Side-chain changes in a nanobody against GlpB

An arginine near the C terminus of the target, glycerol-3-phosphate dehydrogenase subunit GlpB from Pseudomonadota, stood out at this site. Two tyrosines and a glutamate of the starting nanobody gathered around it.

Target sequence: MPEATERPIRATGGCLCGSVRYTVRGELRDVIACHCPLCRRLHSHFAAYTECDSADIEIVGTGKLRWYRSSPVARRGFCSRCGAQLFSESSDKRRIAIAAGTIDEPTGLRLTRHVCVAKKGDYYEIADGLPQIAGRQSCE

Starting nanobody: EVQLVESGGGLVQPGRSLTLSCAASGFTVRRNSMGWYRQAPGKQRELVAAIYGSLIYYADSVKGRFTISRDNAKNSIYLQMNSLRPEDTALYYCAAYIERTDSLYWGQGTQVTVSS

Folding the sequences together gives this model.
Amino acid sequence: MPEATERPIRATGGCLCGSVRYTVRGELRDVIACHCPLCRRLHSHFAAYTECDSADIEIVGTGKLRWYRSSPVARRGFCSRCGAQLFSESSDKRRIAIAAGTIDEPTGLRLTRHVCVAKKGDYYEIADGLPQIAGRQSCE
Amino acid sequence: EVQLVESGGGLVQPGRSLTLSCAASGFTVRRNSMGWYRQAPGKQRELVAAIYGSLIYYADSVKGRFTISRDNAKNSIYLQMNSLRPEDTALYYCAAYIERTDSLYWGQGTQVTVSS
């Protein structure tokens, strides 16, 4: 049984250089791949995010964590030393999405669908048999 | 409650046309991503065409032959299938992605069979 004041760790992760690290204690949803133009530019291909309640993540090394407000509804967290893209946080601060590639293995996660495929890059095909969704409001 | 009801499938000869319809209830098609998928026996379900706002997607295998459309007043989407081929034979599904709940919903499917 975990101790009363500390929930079990679900995942840990961080940026390439180690300056920003995080610990998640709570549920992580399946990984969703987003192929929209913003994610293409920010991640140099497409983004793959999981997500948790903002209350479930603890971030250390925040002196190197910078935020870029990518829209009125979200900001993007990245390491200012190595450039790694780590987070997308909603403006209401209830949910935080985490770049799946920054999570330490074993992740216990699976990619389950692709969104915004109408705007994906022209240099690849999606052939994994997973559902593909043309677009959504959050990708505009 | 979200419901998707497909209709318009049937048996047709190669080279002929069919129009599939999908009536949606419990959400508006105008504000959500909608699509047509198909599944032939023993194969994976594949995306055929999808629509979201002004964005439209077609699989390469159907581009130029199939047209997806949306009628917001009837809360419905359609798939006009022209120049049908035997390889278009499949169970065709209407699907909706409801972003607010991050939920993907499927209809029961309508069979399209293209044979001589």

All structures and binding effects described here were computed, and none was measured. Residues are numbered sequentially along each chain, without an antibody numbering scheme.

The first trial changed binder Leu55 to Gly: predicted binding improved greatly over the starting design. This CDR2 leucine had rested against target Ala118 and Lys119, whereas glycine made no lasting contact. Elsewhere, binder Leu47 moved from target Gln132 to Ala134, binder Tyr57 and Tyr97 picked up target Ala134 and Val115 respectively, and binder Ser33 and Ala50 let go of Ala134. Removing the side chain may have let the nanobody settle more comfortably. Gly55 was carried forward in the running best.

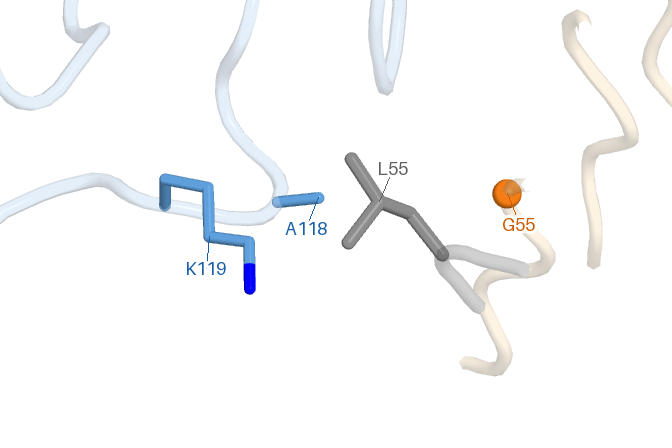
Leu55 to Gly beside target Ala118 and Lys119, with the old side chain gray, the new residue orange and the target's residues blue. Dashes in these pictures mark polar contacts in a single prediction; some don't hold up in repeat predictions, and the text doesn't count them.

Put simply, changing Tyr97 to Lys in CDR3 made the modelled binder stick far less tightly. The tyrosine had lain against target Val115, Ile133 and Arg136, and the variant could not be placed reliably. Lysine probably suited that spot poorly because it removed a broad ring and brought positive charge toward the arginine.

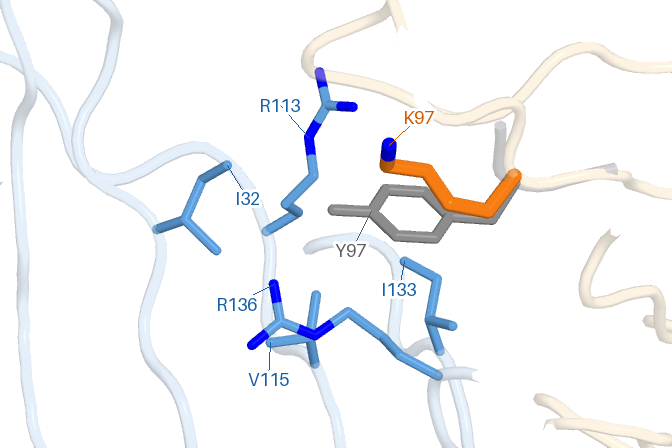
Tyr97 to Lys, laid onto the earlier pose, with target Val115, Ile133 and Arg136.

Relative to the running best, Gly53 to Glu with Asp102 to Phe was predicted to bind far worse. Binder Gly53, in CDR2, had made no consistent contact. Binder Asp102, in CDR3, had formed a salt bridge with target Arg29, touched Ile32 and hydrogen-bonded through its backbone to Arg113, although it lay near the like-charged Glu51. No dependable complex emerged, and either lost charge pairing or a side chain in place of glycine could have been responsible.

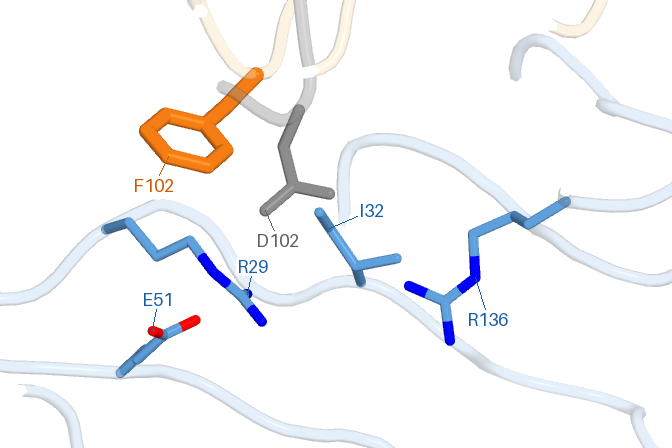
Asp102 to Phe, laid onto the earlier pose, with target Arg29, Ile32 and Glu51.

The computed complex bearing Arg31 to Tyr and Tyr97 to Phe was looser than with the running best. Binder position 31, in CDR1, only grazed target Gln137 before and after. Phe97 kept the tyrosine's packing partners and added target Arg113, so the contacts did not explain the decline.

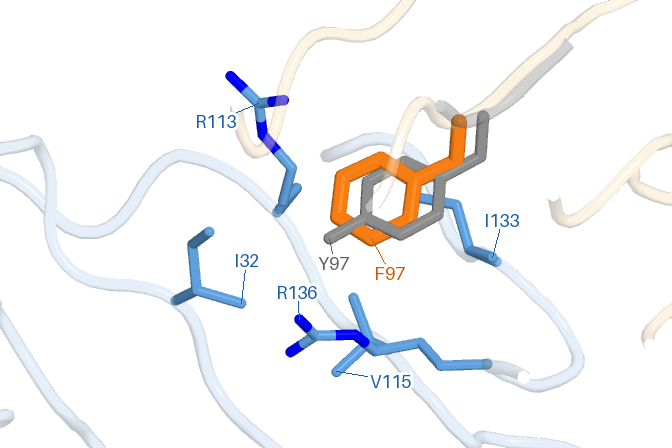
Tyr97 to Phe among target Arg113, Val115, Ile133 and Arg136.

Next came Ser33 to Thr in CDR1: predicted binding held about steady. Threonine preserved serine's hydrogen bond to the backbone of target Gly135 and added packing against Ile133. The extra methyl group apparently fitted without paying off, and serine stayed.

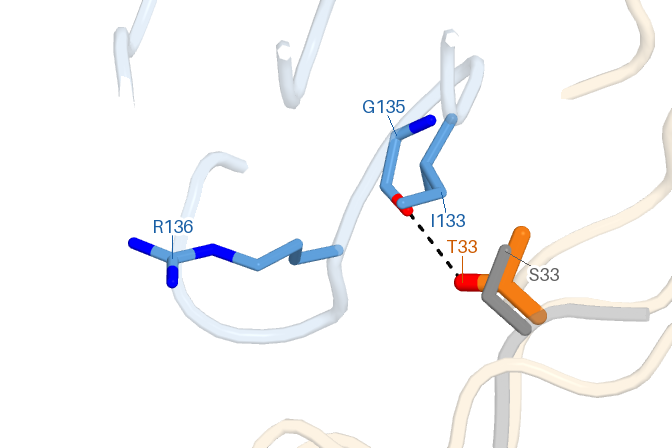
Ser33 to Thr beside target Ile133, Gly135 and Arg136.

Changing Glu99 to Gln in CDR3 was expected to make the binder hold less tightly. Glutamate had packed against target Arg136 and Gln137, with hydrogen bonds to the backbones of Gln137 and Ser138 and to the Ser138 side chain. Glutamine lost the Gln137 packing and the Ser138 backbone bond, although binder Trp106 gained contact with target Pro131. A carboxylate, accepting hydrogen bonds through both oxygens, probably matched this short helical turn better than an amide.

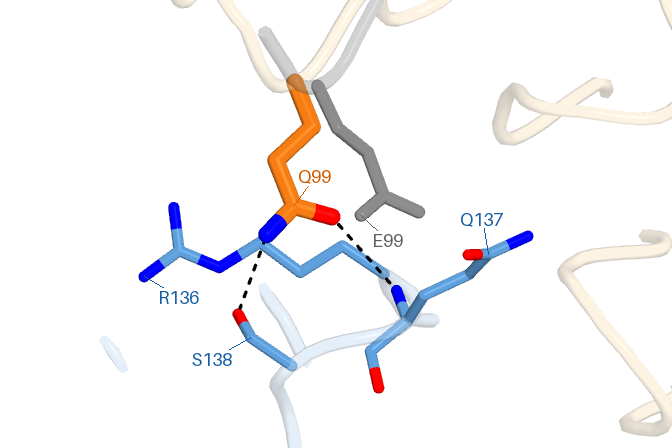
Glu99 to Gln with target Arg136, Gln137 and Ser138.

Compared with the running best, Ser33 to Glu with Tyr57 to Leu bound far worse in the prediction. Glu33 lay against target Ile133 and Ala134 and bonded to the backbones of Ala134 and Gly135. Leu57, in CDR2, still touched target Ala118 and Ala134. Binder Leu47 and Tyr97 lost target Ala134 and Val115 respectively, binder Asp102 switched its salt bridge from target Arg29 to Arg113, and binder Gln44 reached target Asp128 and Gly129. Burying a charge or losing an aromatic ring may have outweighed the new contacts.

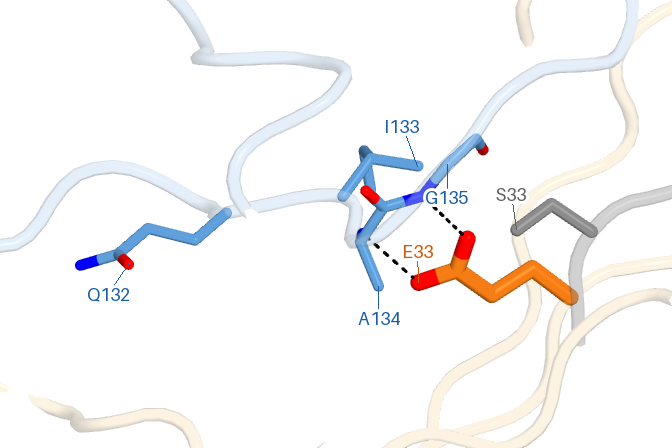
Ser33 to Glu along target Gln132, Ile133, Ala134 and Gly135.

With Ser33 to Asn and Leu104 to Trp, the predicted complex was far looser than with the running best. Serine had bonded to the backbone of target Gly135, while Leu104 in CDR3 had nestled against target Pro131 and Ile133. The variant had no trustworthy placement, so crowding by tryptophan was only a possibility.

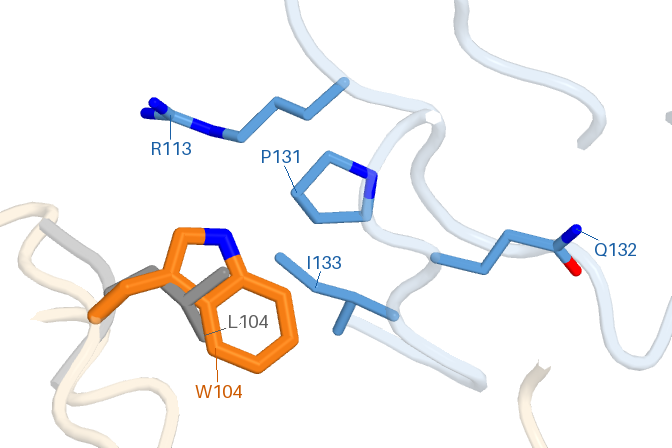
Leu104 to Trp near target Arg113, Pro131 and Ile133.

Another trial changed Leu104 to Asp alone: computed binding deteriorated sharply. The leucine's contacts with target Pro131 and Ile133 gave way to an uncertain binding arrangement. A short, charged side chain was presumably a poor partner for those nonpolar residues.

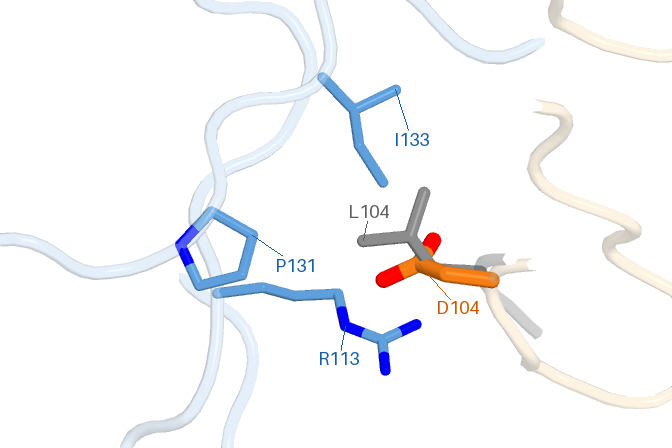
Leu104 to Asp near target Arg113, Pro131 and Ile133.

Together, Ser33 to Met and Leu104 to Trp made the modelled binder stick much less tightly. No reliable structure showed what became of the serine's bond to target Gly135 or the leucine's packing. Trp104 was shared with the earlier asparagine variant, which cast suspicion on it, but neither trial isolated it.

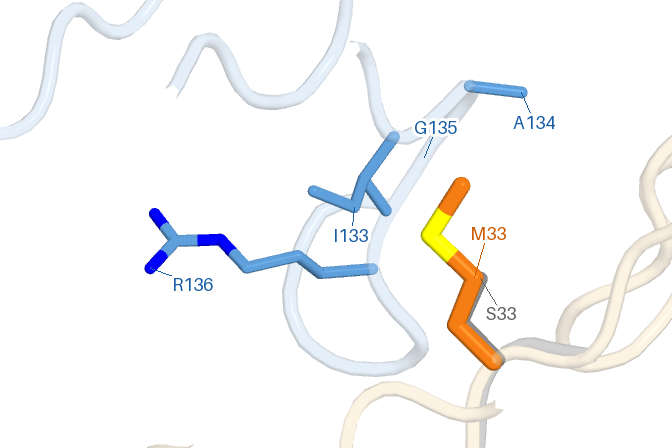
Ser33 to Met, laid onto the earlier pose, with target Ile133, Ala134 and Gly135.

Against the running best, Tyr52 to Ala with Glu99 to Asp was expected to bind far worse. Binder Tyr52, in CDR2, had covered target Ala134 and Gly135, and binder Glu99 had bonded to target Gln137 and Ser138. The variant's position on the target was unresolved. Alanine removed the ring and aspartate shortened the acid's reach, and either could have mattered.

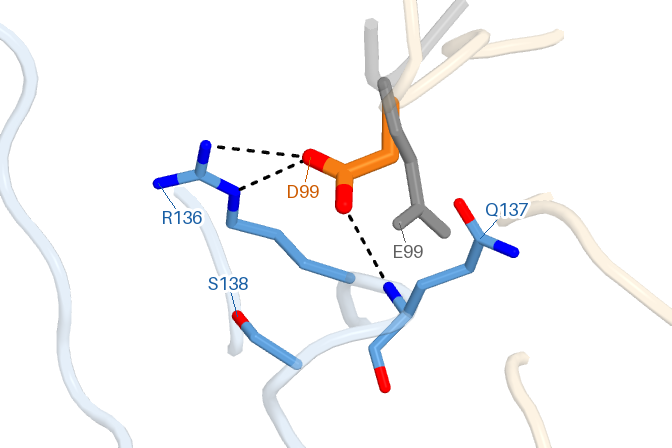
Glu99 to Asp with target Arg136, Gln137 and Ser138.

The complex carrying Ser33 to His and Tyr52 to Trp was predicted to be tighter than with the running best. His33 spread across target Ile133, Ala134 and Gly135, bonding to the backbone of Ala134 instead of Gly135. Trp52 kept the tyrosine's contacts, reached target Ala118 and hydrogen-bonded to Glu140. Binder Gln44 and Trp106 gained target Gly129 and Pro131 respectively, while binder Tyr97 lost target Val115 and binder Asp102 lost target Arg29 and Ile32. Flat rings plausibly suited the surface left open by small target residues, though neither change could be credited alone. Both were carried forward.

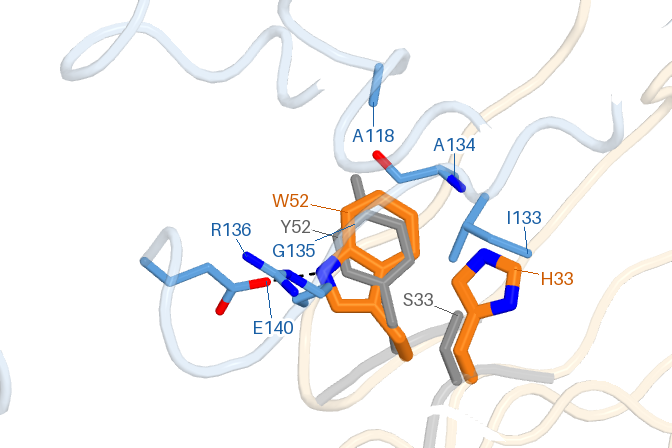
Ser33 to His and Tyr52 to Trp with target Ala118, Ile133, Ala134, Gly135 and Glu140.

Then came Tyr57 to Trp: predicted binding stayed about level with the new running best. Both rings touched target Ala118 and Ala134, so the larger one seemingly had nothing to add. Tyrosine was retained.

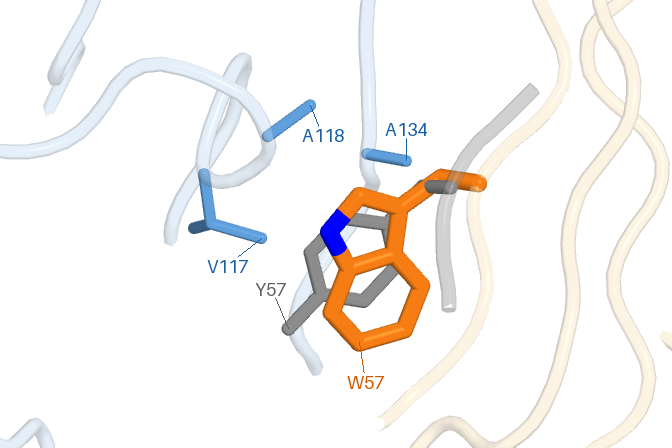
Tyr57 to Trp beside target Val117, Ala118 and Ala134.

Changing Trp52 to Phe loosened the binder's computed grip. Phenylalanine still covered target Ala134 and Gly135 but lost Ala118 and the hydrogen bond to Glu140, and binder Tyr37 stopped packing against target Gln132. This suggested that tryptophan's reach and its ring NH were useful here.

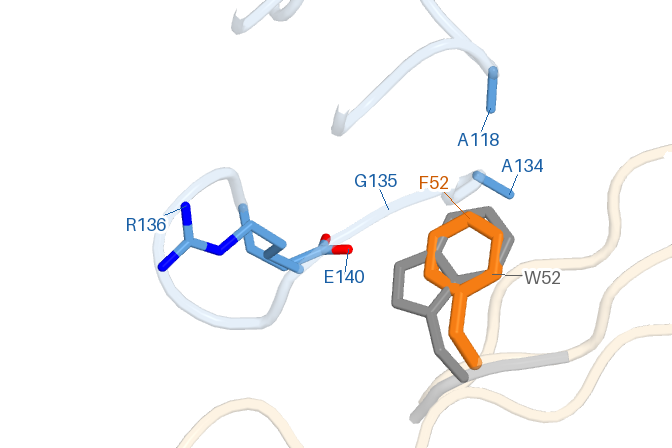
Trp52 to Phe with target Ala118, Ala134, Gly135 and Glu140.

Relative to the running best, Arg31 to Tyr alone was predicted to bind about the same, and it was not kept. Arginine had merely brushed target Gln137, and tyrosine found no stable partner. This pointed to Tyr97 to Phe as the likelier cause of the earlier paired decline, although the surrounding design had since changed.

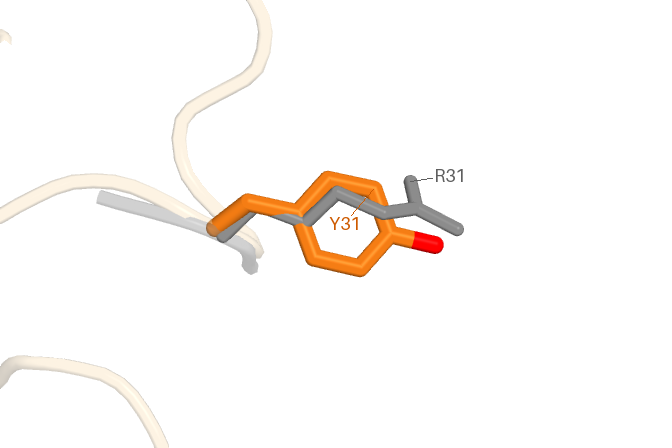
Arg31 to Tyr, with no target residue close enough to be drawn.

The best design overall combined Leu55 to Gly, Ser33 to His and Tyr52 to Trp. It was predicted to bind far better than the start, with moderate confidence in its modelled interface.

Final nanobody: EVQLVESGGGLVQPGRSLTLSCAASGFTVRRNHMGWYRQAPGKQRELVAAIWGSGIYYADSVKGRFTISRDNAKNSIYLQMNSLRPEDTALYYCAAYIERTDSLYWGQGTQVTVSS

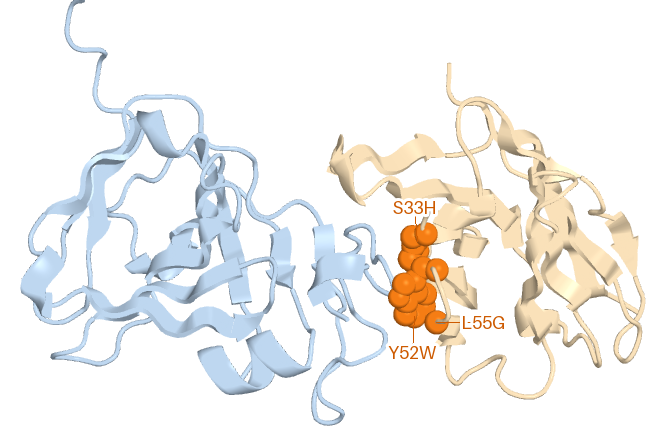
The final complex, with the target pale blue, the binder pale orange and the side chains that differ from the start as orange spheres.

The predictions favored a binder that followed the target's C-terminal stretch from Pro131 to Glu140. In CDR3, that meant nonpolar Leu104 against target Pro131 and Ile133, aromatic Tyr97 against target Ile133 and Arg136, and the Glu99 carboxylate at target Gln137 and Ser138. Binder His33 and Trp52 together covered target Ala134 and Gly135, with the tryptophan also bonding to Glu140. The binder's framework residues Tyr37, Gln44, Leu47 and Trp106 completed the contact surface. Glycine was strongly preferred to leucine at binder position 55, while position 57 accepted tyrosine or tryptophan and position 31 arginine or tyrosine.

The predictions disfavored lysine at binder position 97, aspartate at 104, glutamine at 99 and phenylalanine in place of Trp52. Phe97, Trp104, Asp99, Ala52, Glu53, Phe102, Leu57 and glutamate, asparagine or methionine at 33 also called for caution, though each was tried only alongside another change.